The target is an acetyltransferase (GNAT) family protein from Eubacteriales.

Target sequence: MNENEIYYAYEMIYDKAAVSESNIECVGFDKTYIQDYMAIYNEAFYPMRKALDIKPFNWYSEENAVLEKADDTYMLIKDGKLIGAVVCYGNEIDDLFVKASEQGKGYGRELLLWGMNHIREKNGEPITLHVAAWNQGACALYQSIGFIVINKEKIK

Starting minibinder: MSLEVVKVILPFPFYKFEPGERIEGVLLTLKEAREFVKEMREKGYRVYRREAFVERDGKERQAVAIIIYDKETGEFELAGVFILDR

A model of the two together, with the target as the first chain:
């Protein structure tokens, strides 16, 4: 990827009928993990936000901000610990992240699949997401699942 | 619900919305935002959340913009905004 391309955001769409099963089970937003959610979110997105100069570098400082989206937020909890989360906002997959110490174990893929199946329980409309081109790992994951780019816009 | 219109800035592009442009949006509380999203979904709109900032009284406040999409018209509208520290 050339240097100029990292300053773009892709919109991607999944328009296939079938979605592979996920090997995990998520629960709805659990307030007992709200501080962990904020900390893990901030840590997961900090490298991108710093690299692209997107301020604030730590997005969440207030629980109230997280509570606004609680009804659309789903958590992977293992042994009483928050591993990662995904937001299913209408037909959009949003705010998908995995705790840094738990990355590289396939949880990102499983969270994505879980969120996609959750959306399909509600309707069969196309599933969308947005991703910074900077995040080559996330882009590769989404493409490997079957998402295709439908729009590319400059961040600046 | 109190109708206050504020200037909203999106740091990321989103369809017709360019980064850095000032767009008017209705200022919502947490409760109003949650109720508004529910109502719009019930009416058949697609609803999006996007990182935003609100400019007000010379200050820039961290916020979330609520954008709706009407499949019938193909139109996106920045319909409301919620300030995070409120």
């Amino acid at each position: 990827m050339n240097e100029n391309e990292i300053y773009y955001a892709y919109e991607m769409i999944y328009d296939k009928a079938a979605v592979s099963e996920s090997n995990i089970e998520c629960v709805g937003f659990d307030k007992t993990y709200i501080q962990d959610y904020m900390a893990i979110y901030n840590e997961a997105f900090y490298p991108m936000r710093k690299a692209l100069d997107i301020k604030p570098f730590n997005w969440y400082s207030e629980e109230n901000a997280v509570l606004e989206k609680a009804d659309d937020t789903y958590m992977l909890i293992k042994d009483g610990k928050l591993i990662g989360a995904v937001v299913c906002y209408g037909n959009e997959i949003d705010d998908l992240f995995v705790k840094a110490s738990e990355q590289g174990k396939g949880y990102g893929r499983e969270l994505l699949l879980w969120g996609m199946n959750h959306i399909r329980e509600k309707n069969g409309e196309p599933i969308t997401l947005h991703v910074a081109a900077w995040n080559q790992g996330a882009c590769a994951l989404y493409q490997s699942i079957g998402f295709i780019v439908i729009n590319k816009e400059k961040i600046k | 619900m109190s109708l206050e219109v504020v200037k909203v800035i999106l740091p990321f592009p989103f369809y017709k919305f360019e980064p850095g442009e000032r767009i008017e949006g209705v200022l919502l509380t947490l409760k109003e935002a949650r109720e508004f999203v529910k109502e719009m979904r019930e009416k058949g709109y697609r609803v999006y959340r996007r990182e935003a900032f609100v400019e007000r009284d010379g200050k820039e406040r961290q916020a979330v913009a609520i954008i709706i999409y009407d499949k019938e018209t193909g139109e996106f509208e920045l319909a409301g905004v919620f300030i995070l520290d409120r």

All structures and effects on binding described here are a computer model's estimates, and none has been measured.

What happens when the binder's Phe12 changes to Asp, Glu51 to Phe and Leu84 to Ile?

Result: The trio is predicted to diminish binding sharply, and no reliable complex emerges. Originally, Phe12 rests against target Ile54 and Ile155, Glu51 forms a salt bridge with target Arg49, and Leu84 meets target Trp59 and Ala65. Burying a charge and losing the bridge could both hurt, but the effects cannot be separated.

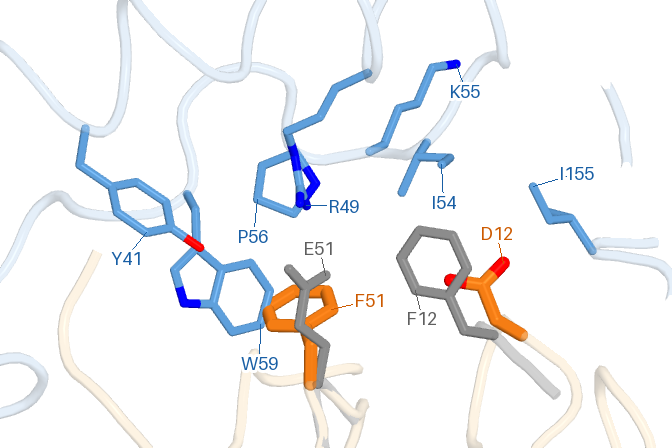
Phe12 to Asp and Glu51 to Phe are overlaid on the earlier pose near target Arg49, Ile54, Trp59 and Ile155, with old side chains gray, new ones orange and target residues blue. These views use one predicted model apiece and draw its polar contacts as dashes; a bond that most other predictions lack is treated as absent in the text.

What does changing the binder's Tyr15 to Phe do?

Result: It is predicted to boost binding, and becomes the running best. This loop residue gives up hydrogen bonds to target Glu11 and Glu153 and now only grazes Glu11. The contacts do not explain the gain.

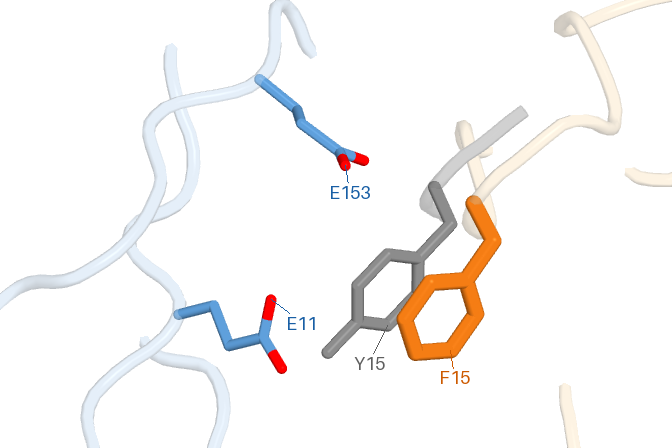
Tyr15 to Phe is shown with target Glu11 and Glu153.

How does Ala33 to Tyr, in the binder's first helix, fare?

Result: Predicted binding is greatly diminished. Alanine has no lasting target contact, while tyrosine reaches target Glu68 and hydrogen-bonds to it. The ring may crowd a region already served by other binder residues, though the new contacts alone do not account for the loss.

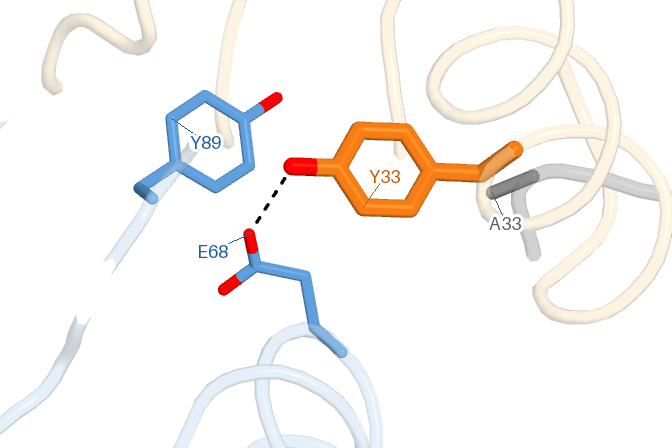
Ala33 to Tyr is shown with target Glu68 and Tyr89.

What about Arg46 to Trp, on the binder's third strand?

Result: The change is predicted to boost binding and joins Phe15 in the running best. Arginine's salt bridge to target Glu125 gives way to a broad ring lying across target Gly90, Asn91, Asn123 and Glu125. Covering this loop surface seems worth more than one charge pair. The binder also repositions, adding contacts from Pro13, Phe14 and Phe15.

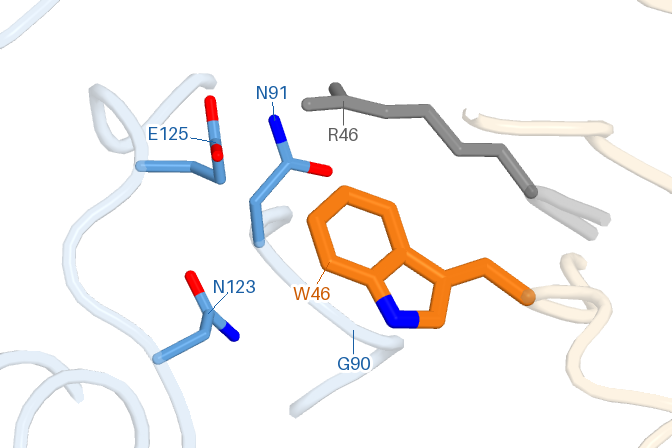
Arg46 to Trp is shown with target Gly90, Asn91, Asn123 and Glu125.

What follows from Gln62 to Tyr, on the binder's fourth strand?

Result: This is predicted to diminish binding severely. Glutamine lies against target Trp59 and hydrogen-bonds to its backbone. Tyrosine instead leans on target Lys55 and Pro56, and the binder settles differently, suggesting that the lost bond helps hold it in place.

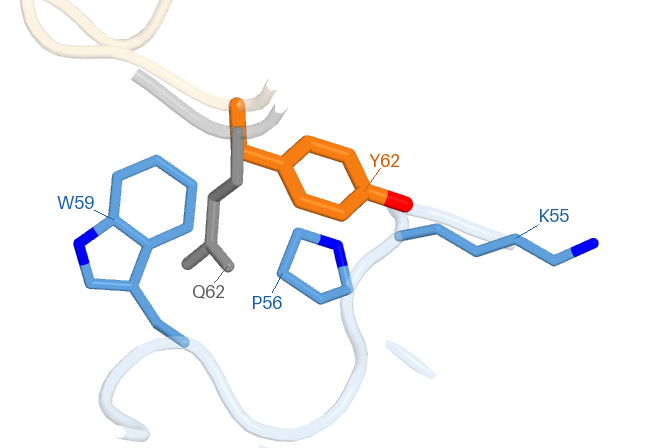
Gln62 to Tyr is shown with target Lys55, Pro56 and Trp59.

What is the effect of Arg49 to Ile, on the binder's third strand?

Result: A large drop in binding is predicted. Isoleucine still touches target Glu68, Lys69 and Tyr89, and gains a backbone hydrogen bond to Tyr89. However, arginine's salt bridges to target Glu68 and Asp72 disappear, along with its hydrogen bond to the Glu68 backbone. This acidic patch appears to need a positive partner.

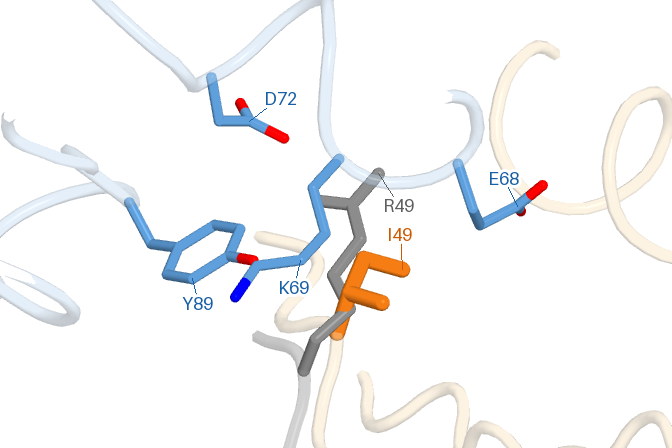
The binder's Arg49 to Ile is shown with target Glu68, Lys69, Asp72 and Tyr89.

How do Pro11 to Leu, Phe12 to Met and Arg86 to Gln act together in the binder's loops?

Result: Predicted binding is essentially unchanged, so the running best stands. Leu11 reaches target Trp59, Met12 keeps target Ile155 but loses Ile54, and Gln86 gives up a backbone hydrogen bond to target Asn64. Gains and losses may cancel.

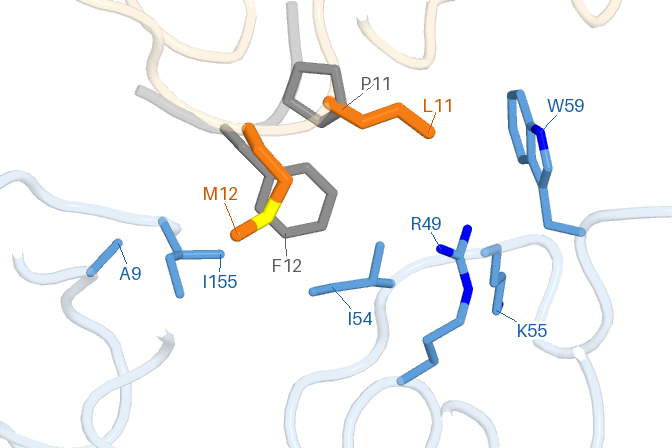
Pro11 to Leu and Phe12 to Met are shown with target Ile54, Trp59 and Ile155.

What if Arg41, in the binder's first helix, changes to Gln?

Result: The swap is predicted to diminish binding. Arginine forms a salt bridge with target Asp72, which neutral glutamine merely brushes, so the charge probably matters.

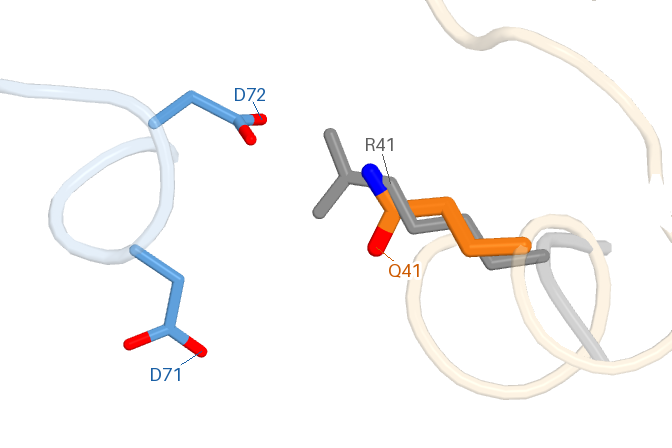
Arg41 to Gln is shown with target Asp71 and Asp72.

How does the binder respond to Phe15 to Met?

Result: Binding is diminished in the prediction. In the running best, Phe15 now nestles against target Glu11, Thr128 and His130, while methionine keeps only faint contact with Glu11. A flat ring may fill this spot better than a flexible chain, though that leaves phenylalanine's advantage over tyrosine unexplained.

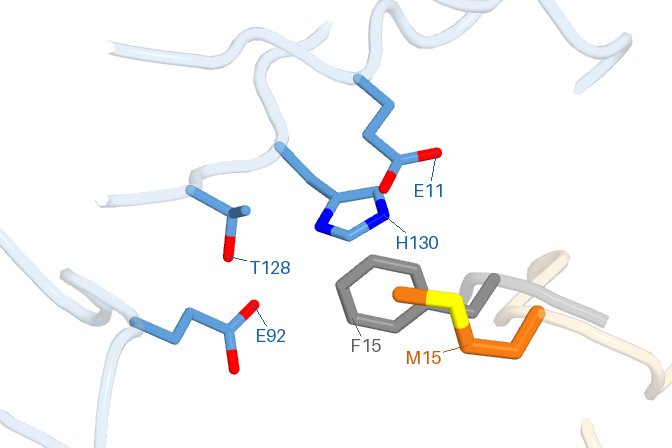
Phe15 to Met is shown with target Glu11, Thr128 and His130.

And the binder's neighboring Phe14 to Asn?

Result: This change is predicted to diminish binding. Phenylalanine sits against target His130, whereas asparagine only skims target Glu153. Binder Phe15 also loses touch with target Thr128, so the loop may be less well seated.

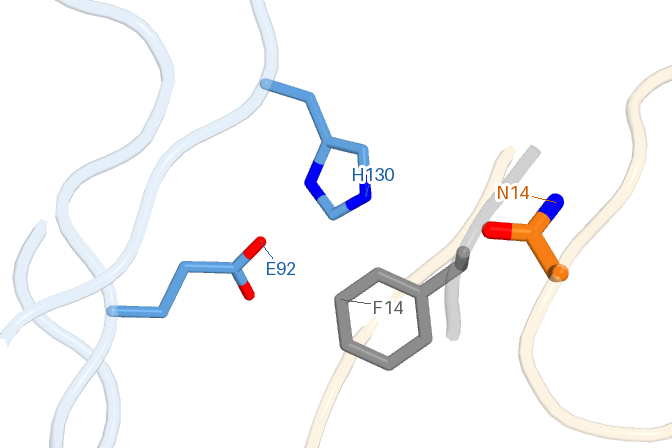
Phe14 to Asn is shown with target Glu92 and His130.

What comes of combining Phe14 to Ala, Gln62 to Lys and Arg86 to Gln in the binder?

Result: Together they are predicted to boost binding, and all three enter the running best. Lys62 keeps the contact and backbone hydrogen bond with target Trp59, while adding contact with target Pro56 and a hydrogen bond to target Ser61. That makes it a plausible contributor, but no design tests it alone. Gln86 loses the bond to target Asn64, and Ala14 and Phe15 are left without steady target contacts, so the ring at 14 seems dispensable in this combination.

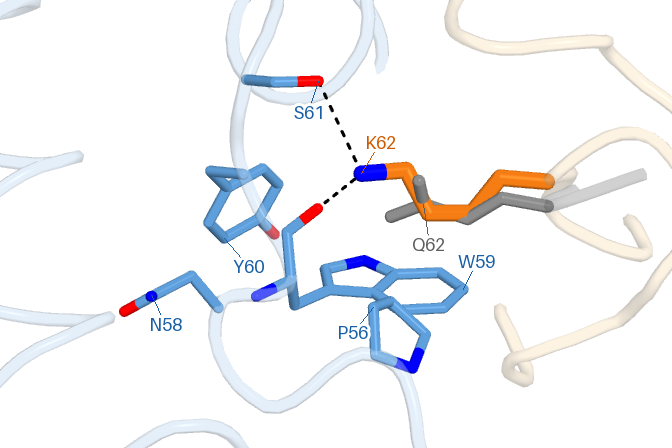
Gln62 to Lys is shown with target Pro56, Trp59 and Ser61.

What do Pro11 to Leu, Lys16 to Gly and Glu72 to Lys do in the binder's loops?

Result: The set is predicted to diminish binding. None of the original residues has a persistent target contact. Leu11 gains target Trp59, Gly16 hardly reaches target Glu153, and Lys72 stays clear. Binder Trp46 loses target Gly90 and Asn123, hinting at an indirect cost that cannot be assigned to one change.

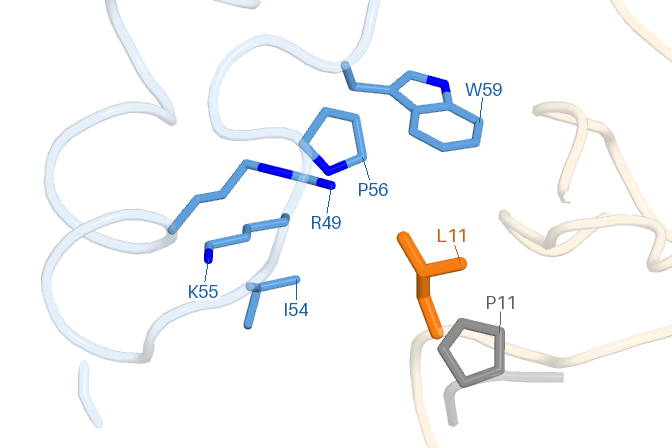
Pro11 to Leu is shown with target Ile54, Pro56 and Trp59.

How does a design with Leu30 to Arg, Trp46 to Arg and Glu51 to Gln compare?

Result: Diminished binding is the prediction. Binder Arg30 gains a salt bridge to target Glu68 but loses leucine's contacts with target Asn64 and Leu67. Arg46 surrenders nearly all of tryptophan's coverage, and Gln51 replaces the salt bridge to target Arg49 with hydrogen bonds to it and target Tyr41. The earlier single change at 46 makes losing tryptophan a likely part of the cost.

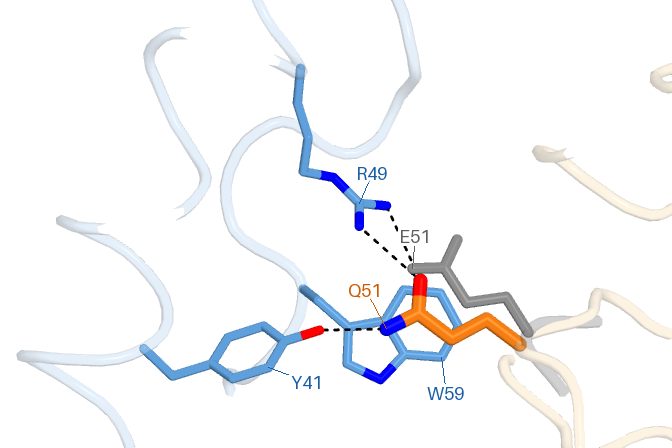
Glu51 to Gln is shown with target Tyr41, Arg49 and Trp59.

What happens with the binder's Ala33 to Pro, Arg34 to Leu and Leu84 to Tyr?

Result: They are predicted to diminish binding drastically, leaving no trustworthy placement on the target. Beforehand, Arg34 lies against target Glu68, Ala33 is just within its reach, and Leu84 touches target Trp59 and Ala65. Proline could disrupt the helix and tyrosine could be too bulky, but neither is tested alone.

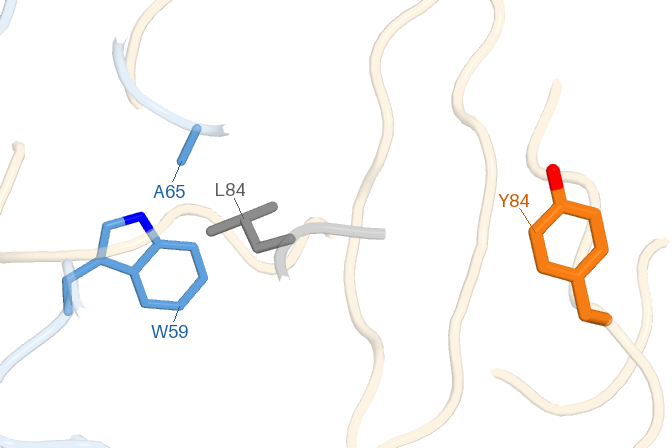
Leu84 to Tyr is overlaid on the earlier pose beside target Trp59 and Ala65.

What about Tyr48 to Ser, Glu51 to Ile and Phe82 to Leu in the binder's strands?

Result: Predicted binding falls steeply, and the complex cannot be modelled with confidence. In the running best, Tyr48 touches target Tyr89 and Glu92 and hydrogen-bonds to Asn91, Glu51 pairs with target Arg49, and Phe82 covers target Asn64 and Glu68. Removing two rings and a charge together may strip away too much of the interface.

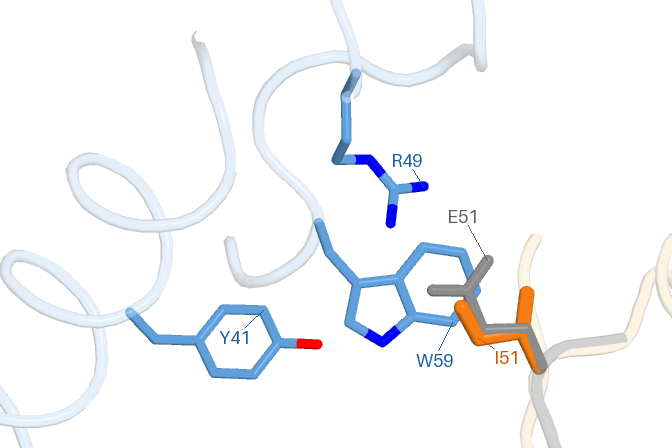
Glu51 to Ile is overlaid on the earlier pose near target Tyr41, Arg49 and Trp59.

The best design overall carries Phe14 to Ala, Tyr15 to Phe, Arg46 to Trp, Gln62 to Lys and Arg86 to Gln. It is predicted to bind far better than the start, with a confidently modelled interface.

Final sequence: MSLEVVKVILPFPAFKFEPGERIEGVLLTLKEAREFVKEMREKGYWVYRREAFVERDGKERKAVAIIIYDKETGEFELAGVFILDQ

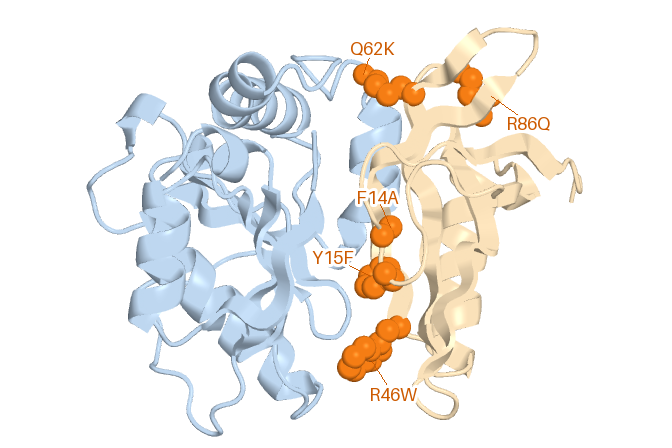
The final complex shows the target in pale blue, the binder in pale orange and side chains that differ from the start as orange spheres.

The predictions favor arginines at binder positions 41 and 49, facing target Asp72 and, for 49, Glu68. They also favor tryptophan at 46 across the target's Gly90 and Asn123 loops, and a long hydrogen-bond donor at 62 that reaches the target's Trp59 backbone. Phenylalanine is preferred at 15, although it has no steady contact in the final complex.

Binder Phe12, Leu30, Tyr48, Phe82 and Leu84 supply hydrophobic or aromatic surface, and Glu51 complements target Arg49. These look worth keeping, though they are only ever changed in groups. The predictions argue against tyrosine at 33 or 62, methionine at 15, asparagine at 14, and uncharged replacements for the arginines at 41 and 49.